# Designing a minibinder against an AraC/XylS-type helix-turn-helix protein

The target was an HTH araC/xylS-type domain-containing protein from Spirosoma telluris.

Target sequence: MLSTALNEGLGQHFFDYINRHRIEEAKRLFRQSTDAKLTVLEVLYQVGFNSKSSFNTLFRKYTGQTPTDYKNQTKPV

Starting binder: MEITLEELERLIIASARSQLENALRAAKLRKERGDGKEAEDWLLRAVRRQFRALKDFAREVFGEDSSGLIRALDSIEREAERRVRRILNS

Backbone model:
């Protein structure tokens, strides 16, 4: 049954879904982590990206700012 | 970008295996800087959230036909958890 269906846009829908989820998870980690040593590299791997380039592009697309700027805004005082 | 449901299922599985590999990279980085048990809790929670998102998508698209895919995702998730713990405790 599943192997015979063709659904236009499903691949793009899946990637949009998972990437949005990954960026929201990254935002959560930056806001909620008490670990001052948490790095952008650790966050991007933890949420499912495998390169800084793709993470930076999508993070900026969804949030309007770089991961580094976002992290610095949410840094514990 | 047109794909069949069978191809989408394979894409979801490939994404799950990629997520597993990335969790291991994250664990190796945390281990290298001396993070201990606190890193384990954060990484395992992240793994669980990511796999929950994949399972939620699978249920939404495949409905009643999702049970095999869900079982495969559960298996990969358990493997990711075991290997993350192994790295952090090594």
């Amino acid at each position: 049954m599943l192997s015979t269906a063709l659904n236009e846009g499903l691949g793009q829908h899946f990637f949009d879904y998972i990437n949005r989820h990954r960026i929201e998870e990254a935002k959560r980690l930056f806001r909620q982590s008490t670990d001052a040593k948490l790095t952008v590299l650790e966050v991007l791997y933890q949420v499912g990206f495998n390169s800084k380039s793709s993470f930076n592009t999508l993070f900026r697309k969804y949030t309007g700012q770089t991961p580094t700027d976002y992290k610095n805004q949410t840094k514990p005082v | 970008m047109e794909i069949t449901l069978e191809e989408l299922e394979r894409l979801i599985i490939a994404s799950a295996r990629s997520q597993l590999e990335n969790a291991l990279r994250a664990a190796k980085l945390r281990k290298e800087r001396g993070d201990g048990k606190e890193a384990e809790d954060w990484l395992l929670r992240a793994v669980r959230r990511q796999f929950r998102a994949l399972k939620d998508f699978a249920r939404e698209v495949f409905g009643e036909d999702s049970s095999g895919l869900i079982r495969a995702l559960d298996s990969i998730e358990r493997e990711a958890e075991r290997r993350v713990r192994r790295i952090l405790n090594s």

Every structure and every effect on binding described here was computed, not measured.

## The N-terminus and the first helix

The first variant changed E to Y at position 2, in the binder's opening loop, where the glutamate lay against the target's L6 and close to the like charge of E8. The change was predicted to be neutral for binding and was not kept. The tyrosine rested on the target's N7 and E8, so removing the charge pair brought no evident gain.

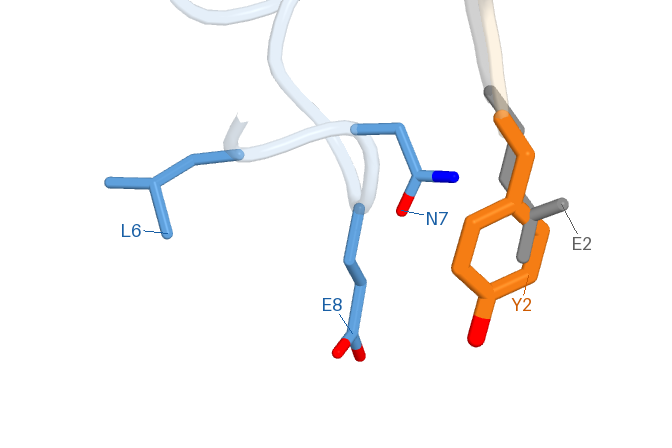
E to Y at position 2 beside L6, N7 and E8, with the old side chain in gray, the new one in orange and target residues in blue. Only one of the repeated predictions is pictured each time, with dashes for its possible hydrogen bonds; the text counts only contacts that most of the models share.

Next came S to F at position 15 with R to N at position 30, both in the first helix. The serine had touched the target's F14, and the arginine had formed a salt bridge with its E42. Relative to the starting design, the pair weakened the predicted association. The phenylalanine reached the target's F14, I18 and R22, but the asparagine only grazed L38. The lost salt bridge was a plausible cause, though the two effects could not be separated.

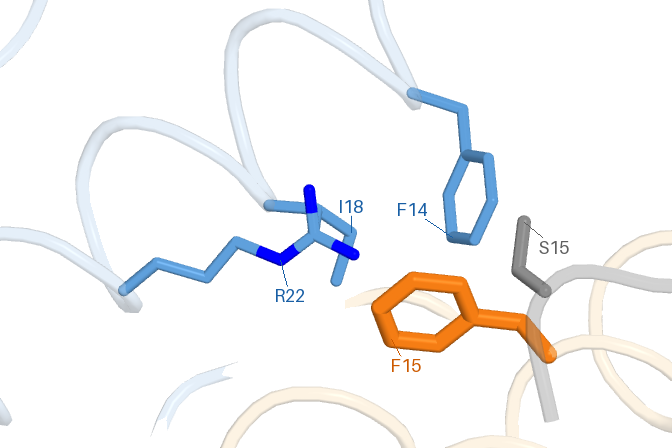
S to F at position 15, with the target's F14, I18 and R22.

L to M at position 11 was combined with A to S at position 46, in the second helix. The leucine had sat against the target's F14 and F15, and the alanine against its Q46. Together the mutations seemed to favor complex formation in the model, and both were carried forward. The methionine lay on F15 and the serine stayed on Q46, which did little to explain the gain.

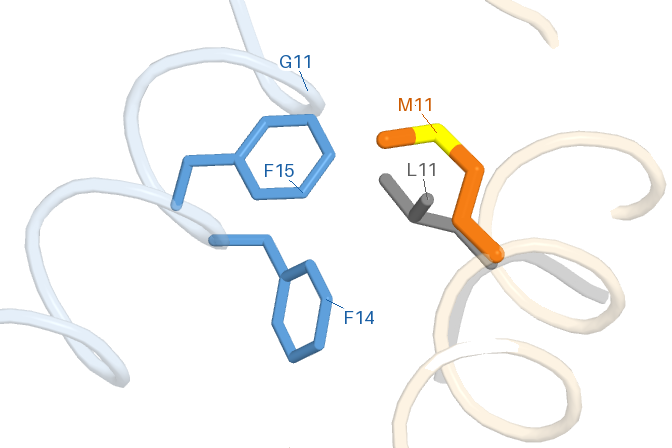
L to M at position 11, with the target's G11, F14 and F15.

The following variant put I to W at position 12, whose isoleucine leaned on the target's F14. The prediction was that binding would probably be compromised. The tryptophan still met F14, but binder L8 lost that ring and binder I3 left the target's L10 and G11, suggesting that the bulk displaced its neighbors.

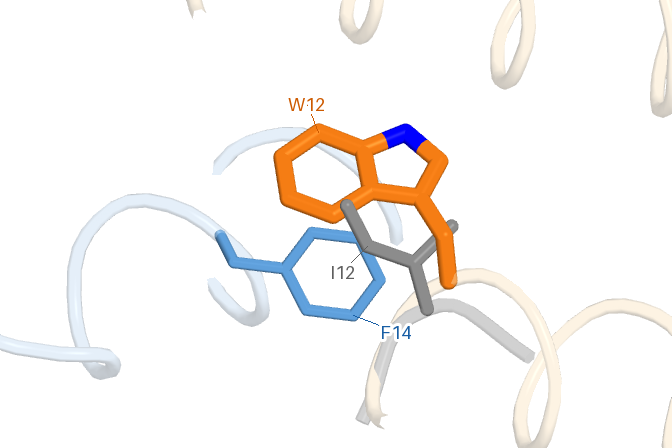
I to W at position 12, with the target's F14.

## Around the target's Y45 and F14

A to K at position 26 was paired with R to H at position 49. The alanine had nestled against the target's Y45 and Q46, while the arginine bridged to its E25 and lay alongside R28. Predicted affinity stood far below that of the best design so far. The model could not place this binder with confidence, so crowding at 26 and loss of the charge pair at 49 remained conjectures.

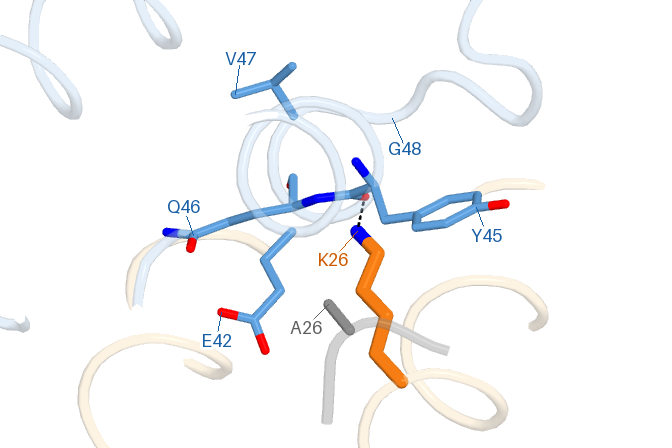
A to K at position 26, with the target's E42, Y45, Q46, V47 and G48.

I to M at position 12 again replaced the isoleucine lying on the target's F14. This was computed to be neutral for binding, and the isoleucine stayed. Methionine kept the contact, presumably because a flexible chain could fit where a rigid indole disturbed the packing.

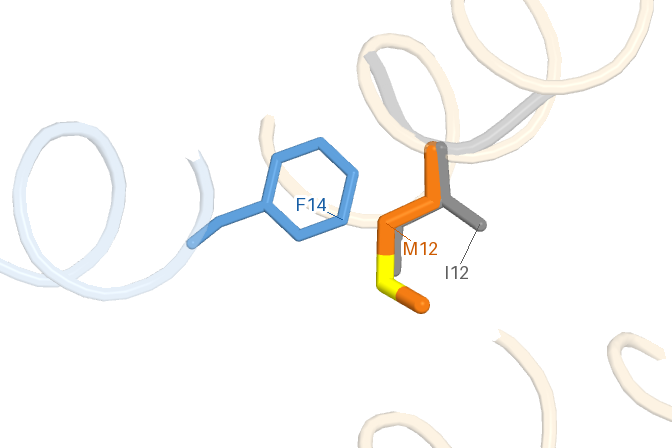
I to M at position 12, with the target's F14.

Back in the opening loop, I to V at position 3 shortened a side chain that touched the target's L10 and G11. It did not alter the predicted association and was not adopted. Valine merely brushed the target's N7, L10 and G11, so close packing here appeared dispensable.

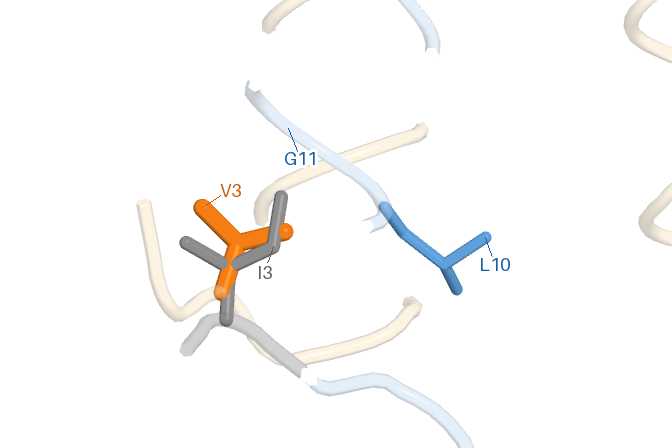
I to V at position 3, with the target's L10 and G11.

L to W at position 54 enlarged a second-helix residue seated on the target's F14 and I18. In the model this seemed to disfavor complex formation. The tryptophan kept both partners, but a hydrogen bond from binder S15 to the target's R22 disappeared. The larger ring probably pushed the surrounding surfaces out of register.

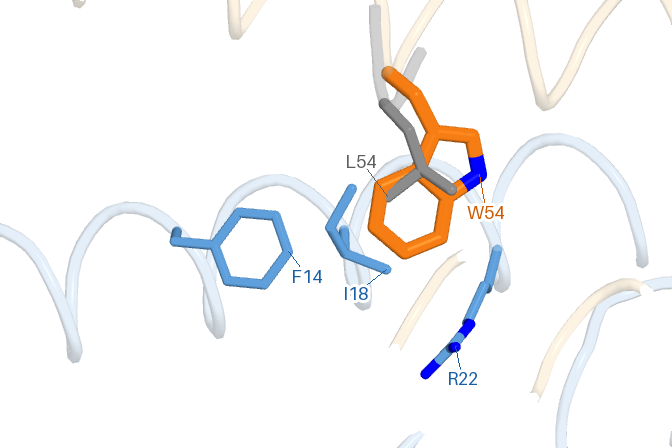
L to W at position 54, with the target's F14, I18 and R22.

L to N at position 29 replaced a first-helix leucine that covered the target's L41, E42 and Y45. Binding was expected to be essentially untouched, and the leucine was retained. The asparagine barely reached E42, and binder S15 and N22 lost hydrogen bonds. New contacts elsewhere, including a hydrogen bond from binder R33 to the backbone of the target's K37, may have compensated.

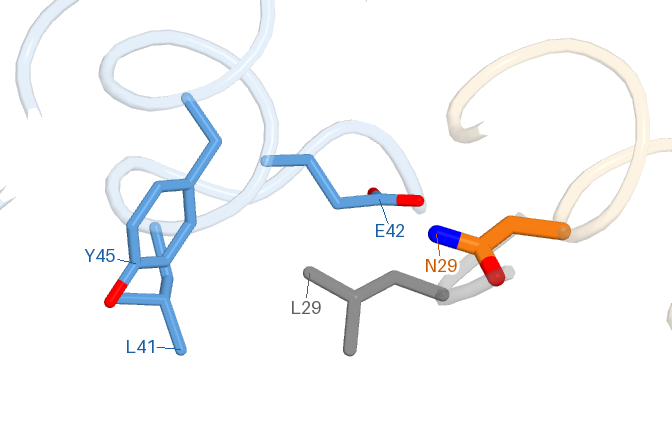
L to N at position 29, with the target's L41, E42 and Y45.

F to L at position 57 removed a second-helix ring that lay among the target's H13, F14 and Y17. Modelled affinity fell below that of the best design so far. Leucine kept F14 and Y17 but missed H13, and binder S15 and L54 both came away from F14. The broad phenyl ring apparently helped hold this aromatic cluster together.

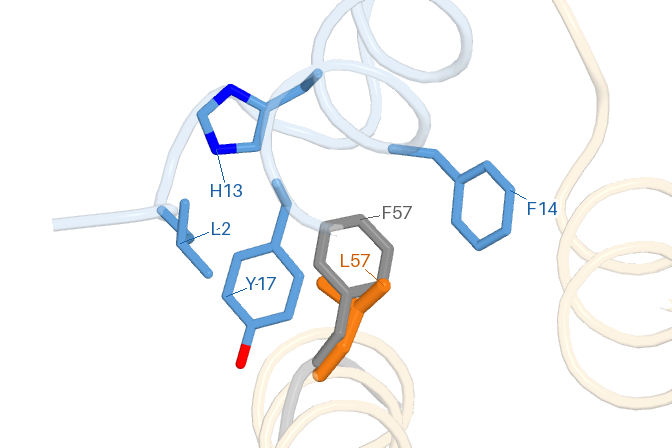
F to L at position 57, with the target's L2, H13, F14 and Y17.

## The polar contacts around the target's Q46

N to S at position 22 came with F to T at position 57. The asparagine, in the first helix, had lain on the target's Y45 and G48 and hydrogen-bonded to the G48 backbone, while the phenylalanine occupied the aromatic cluster. The combination was predicted to hurt binding. Serine added hydrogen bonds to the target's F49 backbone and N50, but threonine touched only F14, and binder A53 lost its backbone hydrogen bond to the target's Y17. Given the leucine result, position 57 was the likelier cause.

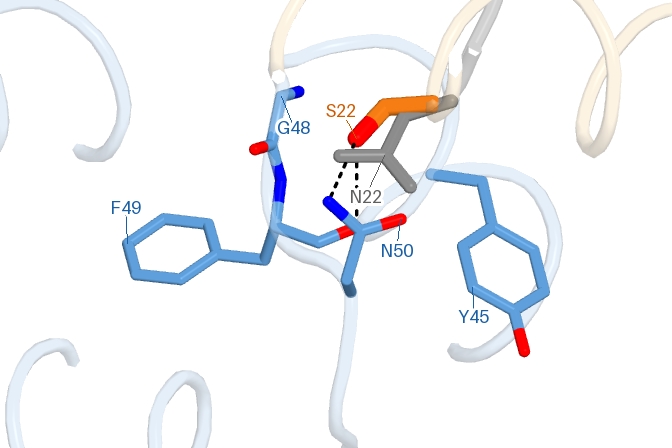
N to S at position 22, with the target's Y45, G48, F49 and N50.

R to W at position 30 replaced an arginine that formed a salt bridge with the target's E42 and a hydrogen bond with its Q46. This weakened the computed association. Tryptophan lay on the target's L38 instead, and binder R33 lost its salt bridge to the target's D35. As with the earlier asparagine, an uncharged side chain seemed a poor partner for this acidic patch.

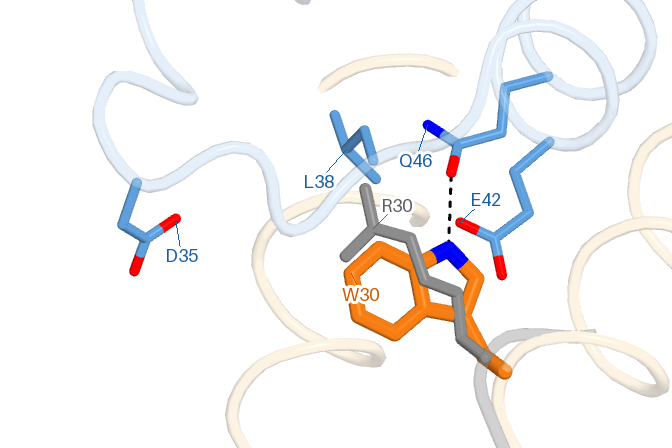
R to W at position 30, with the target's D35, L38, E42 and Q46.

A to K at position 26 returned, now with L to Y at position 43 in the second helix. Both original residues touched the target's Q46, and the alanine also met Y45. The pair seemed to strongly disfavor the modelled complex. Both new side chains reached Q46, but position 26 lost Y45, and binder N22 lost its hold on Y45 and its hydrogen bond to G48. Two larger residues around one glutamine may have wedged the surfaces apart.

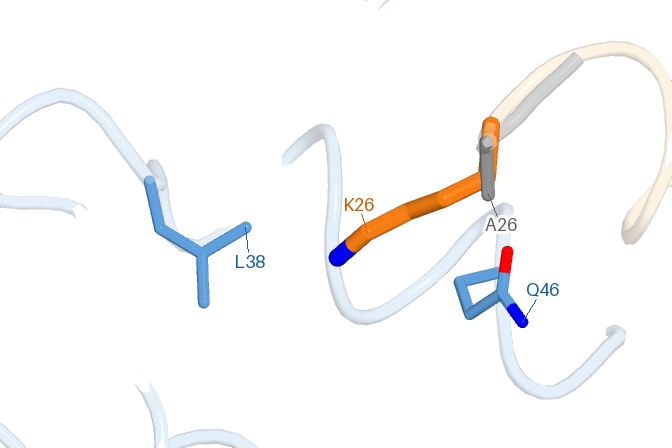
A to K at position 26, with the old binder laid onto the new pose and the target's L38 and Q46 shown.

M to S at position 1 was tried with L to I at position 43. The methionine had only skimmed the target's G9, L10 and G11, and the leucine rested on its Q46. The prediction was that binding would probably be improved, and both mutations were kept. Serine stayed peripheral and isoleucine remained on Q46, while binder W42 and S46 gained hydrogen bonds to that glutamine and S46 also met the target's E25. Better seating around Q46 could explain the gain, though neither mutation was tested alone.

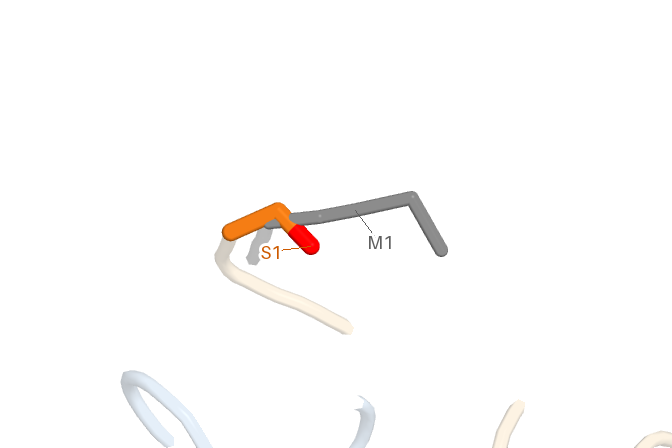
M to S at position 1, with no target residue near enough to be drawn.

N to S at position 22 was then made by itself, where the asparagine touched the target's Y45, G48 and N50 and bonded to the G48 backbone. Predicted affinity stood level with that of the best design so far, and the asparagine stayed. Serine hydrogen-bonded to the target's F49 backbone and N50 instead, apparently an even exchange. This supported attributing the earlier loss to the threonine at 57.

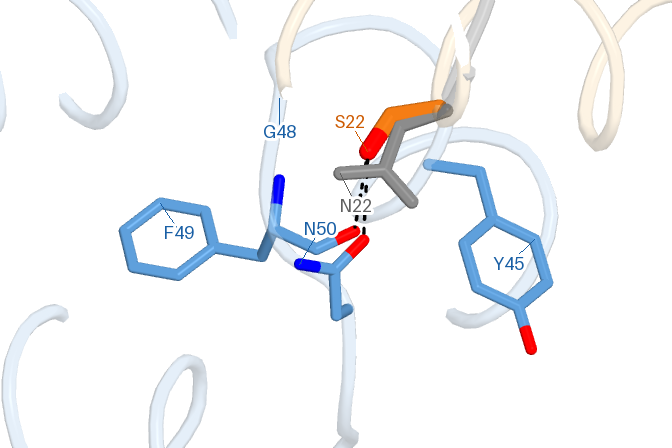
N to S at position 22 on its own, with the target's Y45, G48, F49 and N50.

A to S at position 26 was combined with R to N at position 49, replacing the alanine against the target's Y45 and Q46 and the arginine paired with its E25. The change was predicted to hurt binding severely. Serine hydrogen-bonded to Q46 and asparagine to E25, but the salt bridge was gone, and positions 22 and 26 both lost Y45. Even a small polar group may have been unwelcome at 26, although the missing charge at 49 could also have been responsible.

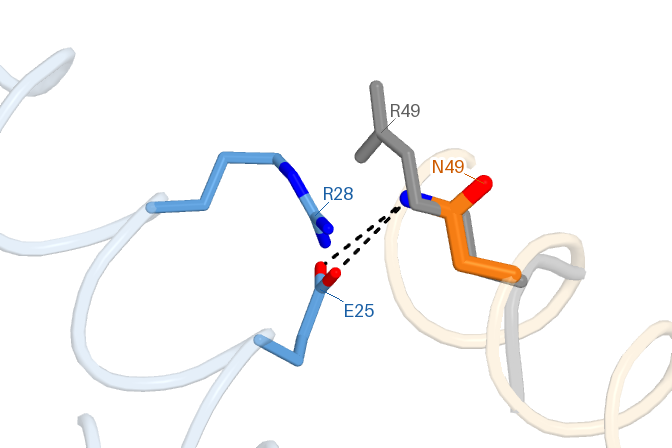
R to N at position 49, with the target's E25 and R28.

## Position 11 and the second helix

M to L at position 11 restored the original residue, in place of a methionine that by then touched the target's G11 and F14. It did not alter the predicted association, so the methionine stayed. Leucine lay on the target's F14 and F15, and binder W42 lost a hydrogen bond to Q46. Either hydrophobic side chain seemed to serve, hinting that the earlier gain owed more to the serine at 46.

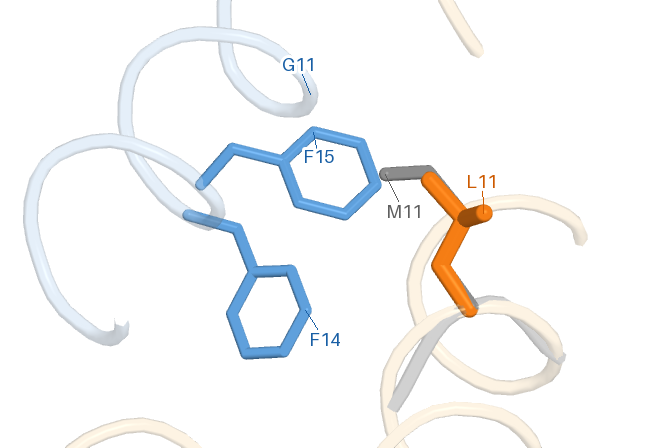
M to L at position 11, with the target's G11, F14 and F15.

Q to L at position 50 replaced a glutamine that lay against the target's R22 and hydrogen-bonded to its V47 backbone. This seemed to favor formation of the modelled complex and was carried forward. Leucine gave up the hydrogen bond but fitted against the target's H21, R22 and E25. Covering the nonpolar parts of those side chains was probably worth more than the bond.

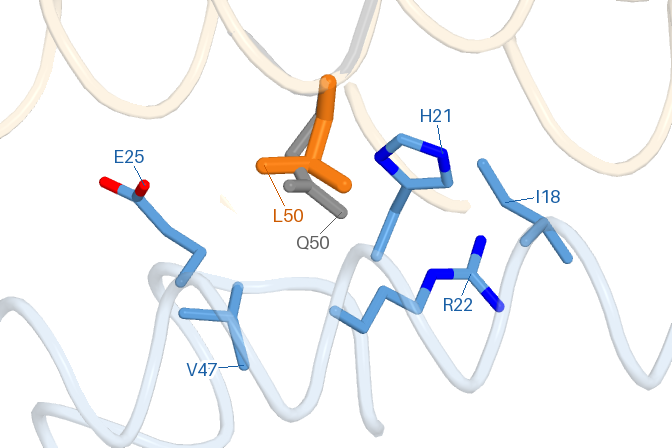
Q to L at position 50, with the target's I18, H21, R22, E25 and V47.

I to N at position 43 changed the isoleucine resting on the target's Q46. Binding was expected to be about the same, and the mutation was not kept. Asparagine hardly touched Q46, suggesting that direct packing from this position contributed little.

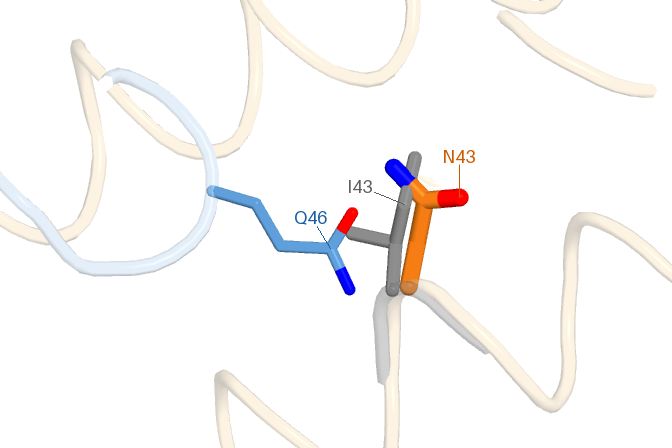
I to N at position 43, with the target's Q46.

## The complex as a whole

The best design overall carried five mutations: M to S at position 1, L to M at 11, L to I at 43, A to S at 46 and Q to L at 50. It was predicted to bind far better than the starting design, and its interface was modelled with confidence.

Final binder: SEITLEELERMIIASARSQLENALRAAKLRKERGDGKEAEDWILRSVRRLFRALKDFAREVFGEDSSGLIRALDSIEREAERRVRRILNS

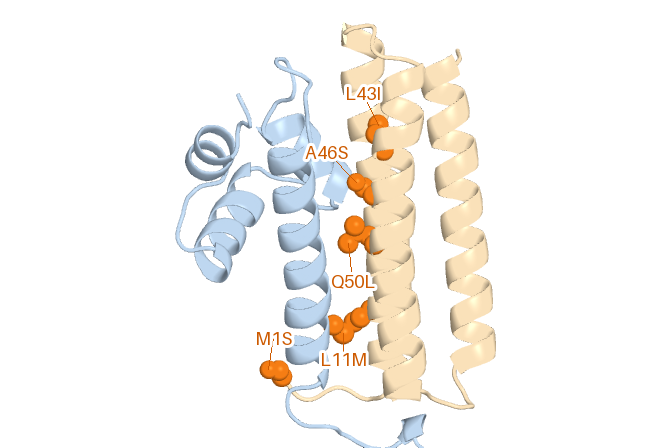
The whole final complex, with the target in pale blue, the binder in pale orange and the side chains that differ from the start as orange spheres.

## What this target wants from a binder

The predictions favored a well-fitted hydrophobic surface around the target's F14, built from binder positions 8, 11, 12, 54 and 57. Phenylalanine suited 57, where it also reached the target's H13 and Y17. Medium-sized aliphatic residues suited 11, 12 and 54, whereas tryptophan at 12 or 54 was unfavorable. Nearby, leucine was preferred to glutamine at 50.

On the polar side, the predictions favored keeping arginine at 30, facing the target's acidic D35 and E42 alongside binder R33. Around the target's Q46, the best design used W42 and a small hydrogen-bonding serine at 46. Alanine at 26 and arginine at 49, opposite the target's E25, looked safest left alone: every variant that changed either fared far worse, although none isolated them. Position 22 accepted asparagine or serine, and positions 2, 3, 29 and 43 each tolerated a substitution made alone.

The main things to avoid, according to these predictions, were extra bulk beside the target's F14 or Q46, a smaller residue at 57, and loss of the arginines facing the target's acidic side chains.